Q: The target is a predicted pyrophosphatase from Zymobacter: MGHTMKTNALCKGLALTALLSMAPLAQAAENWFLPQGSLACLTPESFEVQRKLVTQNKHEIAEDCGTTKERFIVNILQYSFFSGSHVKVLENGVELWVFSSTLDK

The starting minibinder is: NEESEEEQEKFMEAMLEIKKELAREAREKGLSLEEFMRRMMEMLSRLARKDPNVRELIDKEMEKEDAYEAMQAFARGFLRYFLGRQ

Folding the sequences together gives this model.
């Protein structure tokens, strides 16, 4: 039962318990919204392809991209001003890359 | 870019205010892409004068090699997918 695995598990367990006790403070981070009809991509690579198509005023939807069918509540994982922002849909944990210009409060 | 969570949140909320004003102008007047980008840059300039942290973030974005193309994509993405225009 050596110190290596069980000691690490106990330390991580205590840290996780402390983090869970502070979960309400983390949940106080503001929710954002991704409106219905927003462009969203499943990978950062597909978003870069999509961004270039949009820059070129093309209307094609890149592979692994699509428009949303409903409004989603999201957390912003990484905000980018002019390029794609990385978000996580609260409902199901799906991660998307979207135009930051479509993110709303 | 490794801003604190507080600075990032302020930046995102400032950008939301700019988007709300741009949306109002686009709905009321109809803006071409060029007019939209000009208005956006004017609003960003005003924001940068008011908040040096925002100014620094904008300056960093404008130093990127593809900044102009990224601004075009931002504007087209907004007009096309947020406002529902072509």
């Amino acid at each position: 039962m050596g110190h290596t695995m069980k000691t690490n598990a106990l330390c991580k367990g205590l840290a996780l318990t402390a983090l869970l006790s502070m979960a309400p403070l983390a949940q106080a981070a503001e929710n954002w919204f991704l409106p219905q009809g927003s462009l969203a991509c499943l990978t950062p690579e597909s978003f870069e392809v999509q961004r270039k198509l949009v820059t070129q005023n093309k209307h094609e939807i890149a592979e692994d991209c699509g428009t949303t069918k409903e409004r989603f509540i999201v957390n912003i994982l990484q905000y980018s001003f002019f390029s794609g922002s990385h978000v996580k849909v609260l409902e199901n944990g799906v991660e998307l890359w979207v135009f930051s210009s479509t993110l709303d409060k | 870019n490794e801003e604190s969570e507080e600075e990032q949140e302020k930046f995102m909320e400032a950008m939301l205010e700019i988007k709300k004003e741009l949306a109002r102008e686009a709905r009321e007047k109809g803006l071409s892409l060029e007019e939209f980008m000009r208005r956006m840059m004017e609003m960003l300039s005003r924001l940068a004068r008011k908040d040096p942290n925002v100014r620094e973030l904008i300056d960093k974005e404008m130093e990127k090699e593809d900044a102009y193309e990224a601004m075009q994509a931002f504007a087209r993405g907004f007009l096309r997918y947020f406002l529902g225009r072509q």

A: Every structure and binding effect described here is computed, not measured.

Q: What do E13N and L16E together do to the binder's affinity?

A: They are predicted to reduce it sharply. In the template, the best design so far, E13 forms a salt bridge with target K105, and L16 rests against target W32 and K105. The variant has no reliable modelled placement, so the cause is unclear.

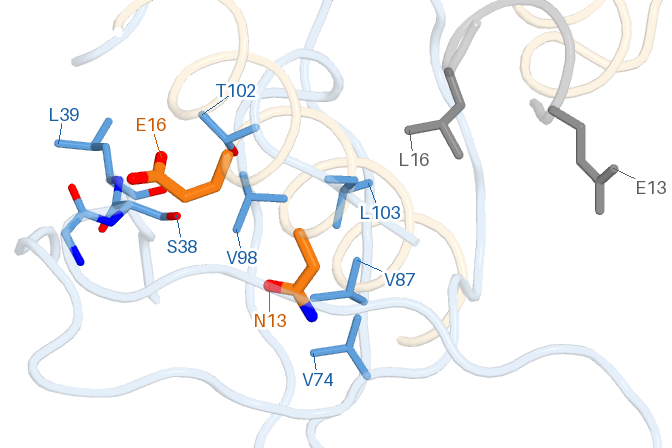
L16E and E13N are overlaid on the earlier pose near target L39, T102 and L103, with old side chains gray, new ones orange and target residues blue. The close-ups each come from a single predicted structure, whose polar contacts are dashed; the text goes by what most predictions agree on, which may be fewer bonds.

Q: How do K19G and F82E alter the interaction?

A: The predicted interaction is greatly diminished. Binder K19 hydrogen-bonds to the target backbone at S100, S101 and L103, while binder F82 lies against target P35, T102 and D104. No trustworthy pose emerges, but losing the lysine's bonds or putting an acid near D104 could each hurt.

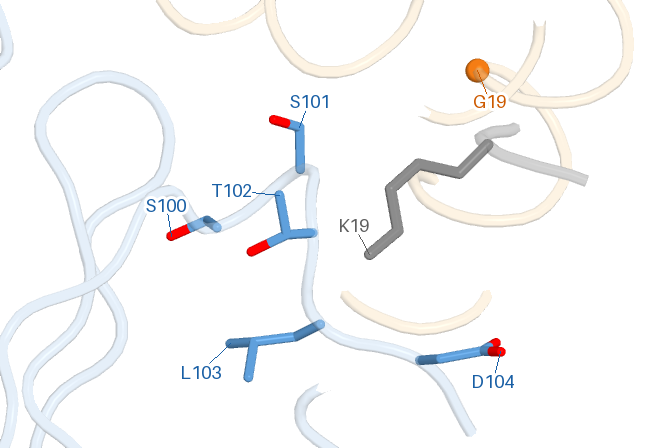
K19G is shown with target residues S100 to D104.

Q: Is the E9D, R76N variant worth synthesizing for tighter binding?

A: No, it is predicted to bind worse. Binder position 9 stays acidic beside target E30. The shorter N76 keeps arginine's hydrogen bond to the target's V54 backbone but loses its packing against V54 and its contact with N57, so reach may matter here.

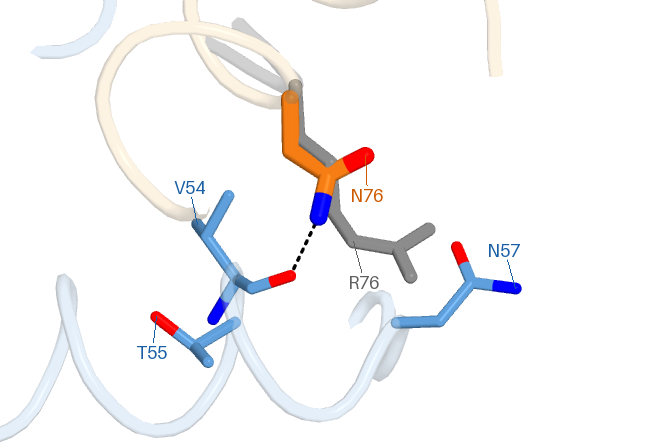
R76N is shown with target V54, T55 and N57.

Q: True or false: L16D with Q86K costs some binding.

A: False; predicted binding is retained, and the template stays. Like leucine, binder D16 touches target W32 and K105. It adds a hydrogen bond to K105's backbone, perhaps offsetting repulsion from target D104. Binder position 86 only grazes the target either way.

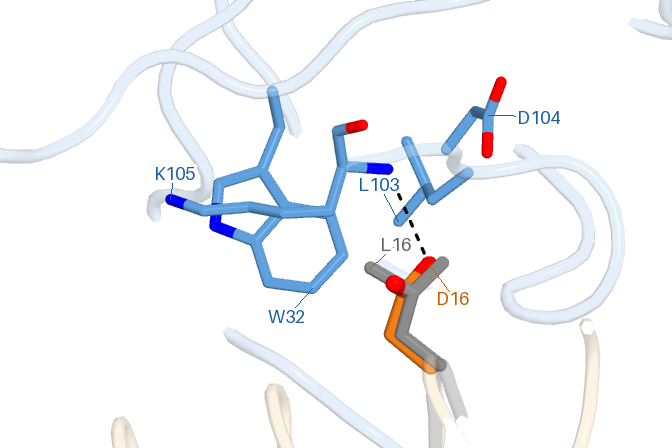
L16D is shown with target W32, D104 and K105.

Q: Are E9R and E61S likely to strengthen binding?

A: No, they are predicted to weaken it severely. Binder E9 sits near the like-charged target E30, and E61 leans on target F82. The variant cannot be placed with confidence, and those old contacts do not explain so large a drop.

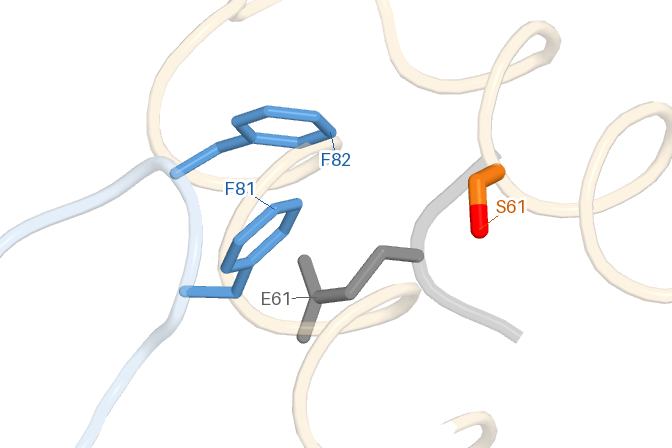
E61S is overlaid on the earlier pose beside target F81 and F82.

Q: Is binding impaired by L16H and F82H?

A: Not at all; predicted binding is enhanced, and both changes enter the template. Binder H16 keeps leucine's contacts with target W32 and K105 and adds D104. Binder H82 trades phenylalanine's packing for a hydrogen bond to the target's S101 backbone. Rings that can hydrogen-bond may suit this polar stretch.

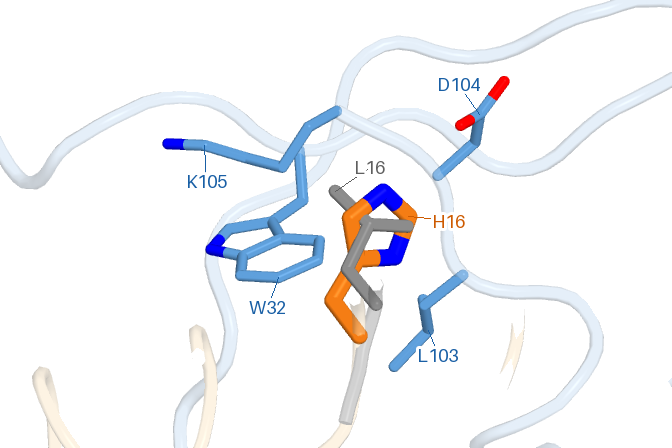
L16H is shown with target W32, D104 and K105.

Q: What do A70R, A73S and Q86N do to affinity?

A: They raise predicted affinity, and all three are carried forward. Binder A70 touches target F82, whereas R70 makes a salt bridge with target E48 and a hydrogen bond to S83, despite lying against the positive R51. Binder S73 adds a hydrogen bond to R51, and N86 settles against target H59. The gain plausibly comes from giving these polar groups partners.

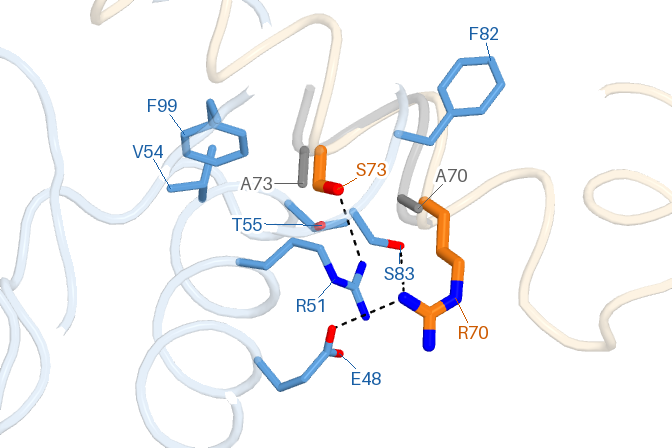
A73S and A70R are shown with target E48, R51 and S83.

Q: How do E9D, L44I and F74L alter the interaction?

A: It is greatly diminished in the prediction. Binder D9 makes no steady contact, I44 keeps target F81 but loses F82, and L74 retains phenylalanine's partners, target F81, F82 and S101. The new side chains may fit this aromatic patch less snugly, though no single change is isolated.

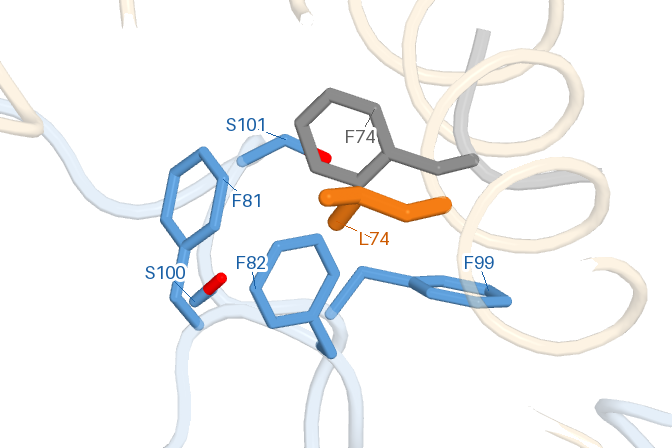
F74L is shown with target F81, F82 and S101.

Q: Is the E69S, R80K variant worth making?

A: No, its predicted binding is worse. Binder S69 swaps packing against target T55 for hydrogen bonds to T55 and R51, while S73 loses its bond to R51. Binder K80 bonds to target H59 but gives up arginine's bonds to N57 and the K58 backbone. Charge alone may not replace arginine's branched tip.

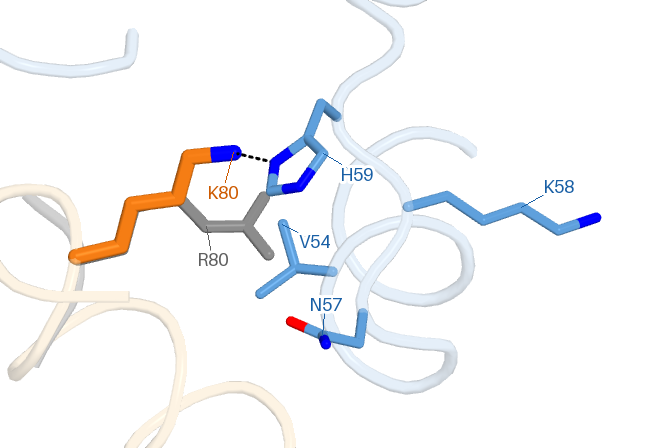
R80K is shown with target N57, K58 and H59.

Q: True or false: E9R with E13D costs some binding.

A: False; modelled binding is about the same, so neither is adopted. Both binder positions start with only glancing contact. R9 now meets target E30, and D13 forms a salt bridge with target K105 but also nears E30, so attraction and repulsion may cancel.

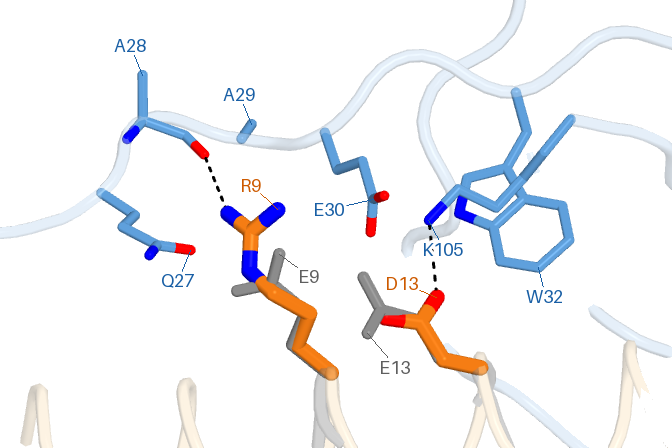
E9R and E13D are shown with target E30, W32 and K105.

Q: Are K19L and L44M likely to strengthen binding?

A: No, the prediction is much weaker binding. Binder M44 keeps leucine's contacts with target F81 and F82. Binder L19 still touches target S101 but cannot make lysine's hydrogen bond to the L103 backbone. Together with the K19G variant, this suggests a need for a long hydrogen-bond donor.

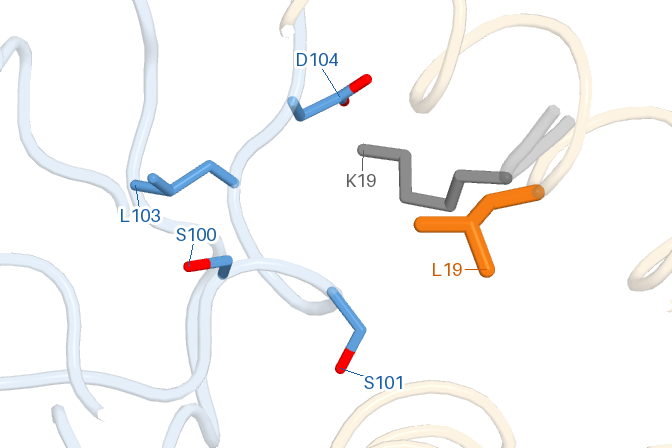
K19L is shown with target S101, L103 and D104.

Q: Is binding impaired by E61S and R80E?

A: Yes, it is predicted to be impaired. Binder S61 still touches target F82. Binder E80 bonds to target H59 but, like lysine, loses N57 and the K58 backbone, which again hints that arginine fits this loop better.

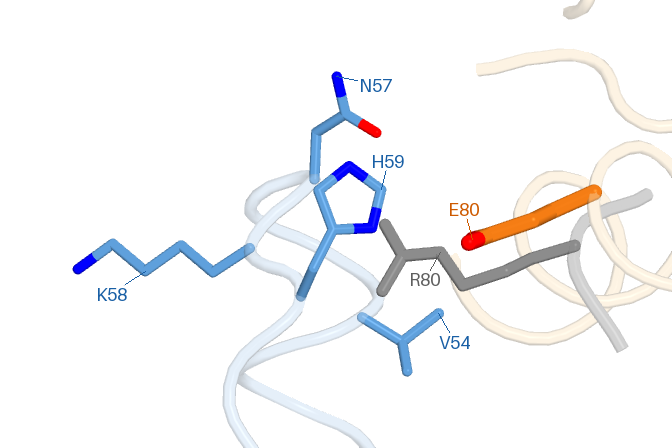
R80E is shown with target N57, K58 and H59.

Q: What do L44E and F78Y do to affinity?

A: They reduce computed affinity substantially. Binder Y78 lies against target S101, as phenylalanine does. Binder E44 loses target F81 and brings a charge against F82, probably a poor match for that nonpolar ring.

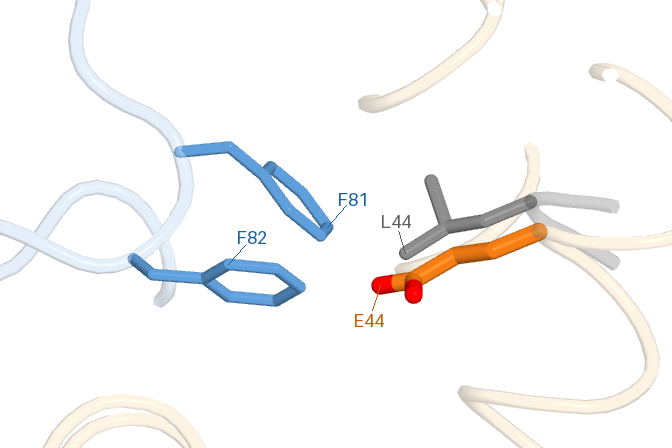
L44E is shown with target F81 and F82.

Q: How do S73V and R80Q alter the interaction?

A: The modelled interaction is much diminished. Binder V73 gains contact with target T55 and F99 but lacks the hydroxyl that bonds to R51. Binder Q80 holds target H59 while losing N57 and K58. Either loss could outweigh the extra packing.

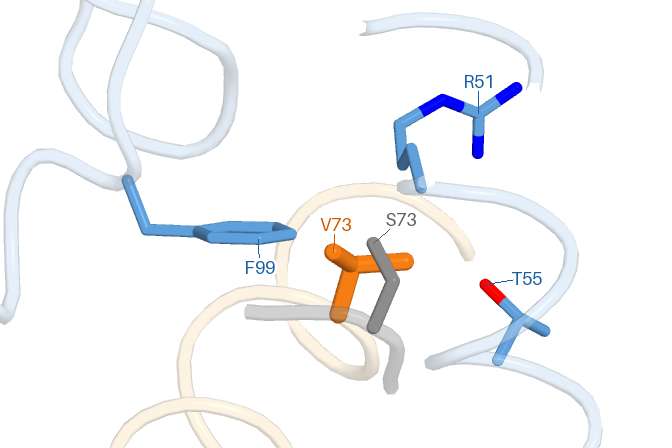
S73V is shown with target R51, T55 and F99.

Q: Is the K64S, G77F variant worth synthesizing?

A: Yes, it is predicted to bind better and becomes the template. Binder position 64 has no steady contact before or after. G77 only skims the target, whereas F77 presses against target L39 and F99, taking over from binder Y81. Filling that hydrophobic space is the likelier explanation, though it is not tested alone.

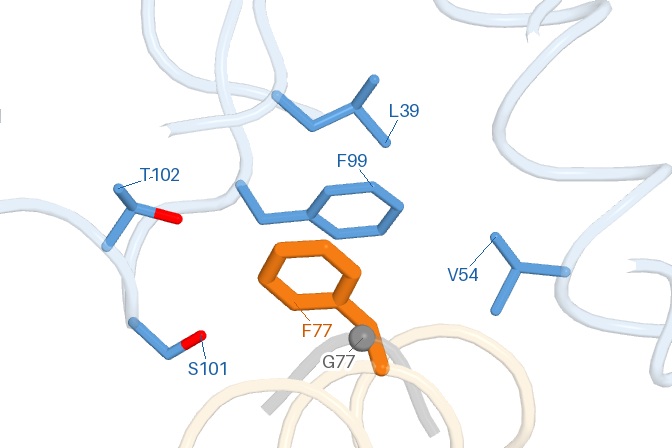
G77F is shown with target L39, F99 and T102.

Q: True or false: E9R with Y81Q costs some binding.

A: False; predicted binding holds, and the template is unchanged. Binder E9 now bonds to target W32 and K105 while crowding the acidic E30, and R9 sheds both the bonds and the repulsion. Binder Q81 loses tyrosine's contact with target T102, which may matter little with binder F77 in place.

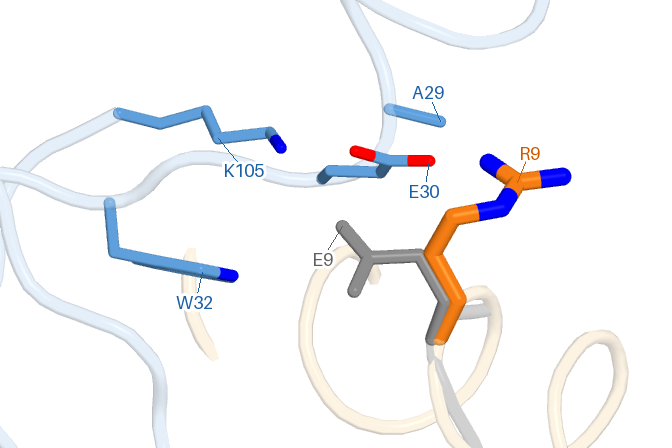
E9R is shown with target A29, E30, W32 and K105.

Q: Are E9R and M62F likely to strengthen binding?

A: Yes, the prediction is stronger binding, and both are kept. Binder R9 gives up target W32 and K105 but lies against E30 with a complementary charge. Binder M62 has no steady contact, while F62 reaches target F82. Since E9R brings no gain in its other pairings, the added aromatic contact may matter more.

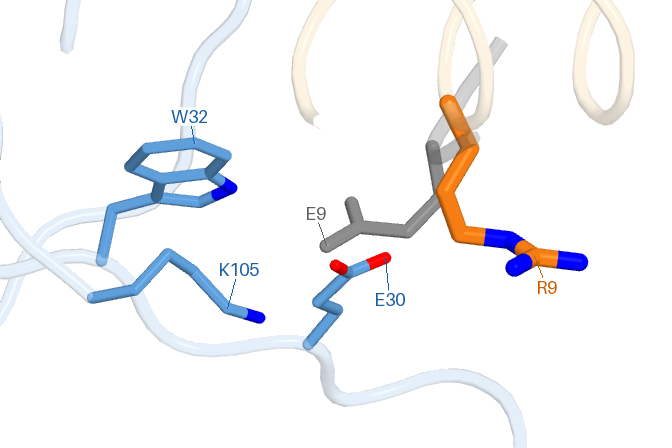
E9R is shown with target E30, W32 and K105.

Q: Which design is best overall?

A: This last one, predicted to bind far better than the start, with a confidently modelled interface. It carries E9R, L16H, M62F, K64S, A70R, A73S, G77F, F82H and Q86N: NEESEEEQRKFMEAMHEIKKELAREAREKGLSLEEFMRRMMEMLSRLARKDPNVRELIDKEFESEDAYERMQSFARFFLRYHLGRN

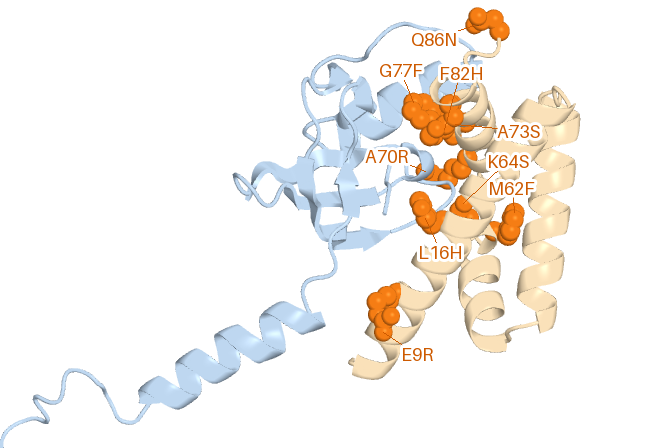
The final complex shows the target in pale blue, the binder in pale orange and the side chains that differ from the start as orange spheres.

Q: What does this target want from a binder?

A: Changes always come in groups, so each preference is an inference. The predictions favor hydrophobic cover for the target's F81 and F82, supplied by binder M15, M40, F62, M71 and F74. They also favor an aromatic ring at binder 77 against target L39 and F99, while binder M12 covers target W32, I76 and Y79.

Around these patches, they favor well-placed polar groups. Binder K19 and H82 bond to the target backbone around S101, and H16 lies by target W32 and D104. Binder R70 pairs with target E48, S73 bonds to target R51, and R76 and R80 reach the target stretch from V54 to H59.

Binder positions 9, 16 and 86 appear more forgiving. The predictions argue against removing K19's donor, replacing R76 or R80, or putting an acid at binder 44, and variants that alter L44, E61 or F74 all fare worse.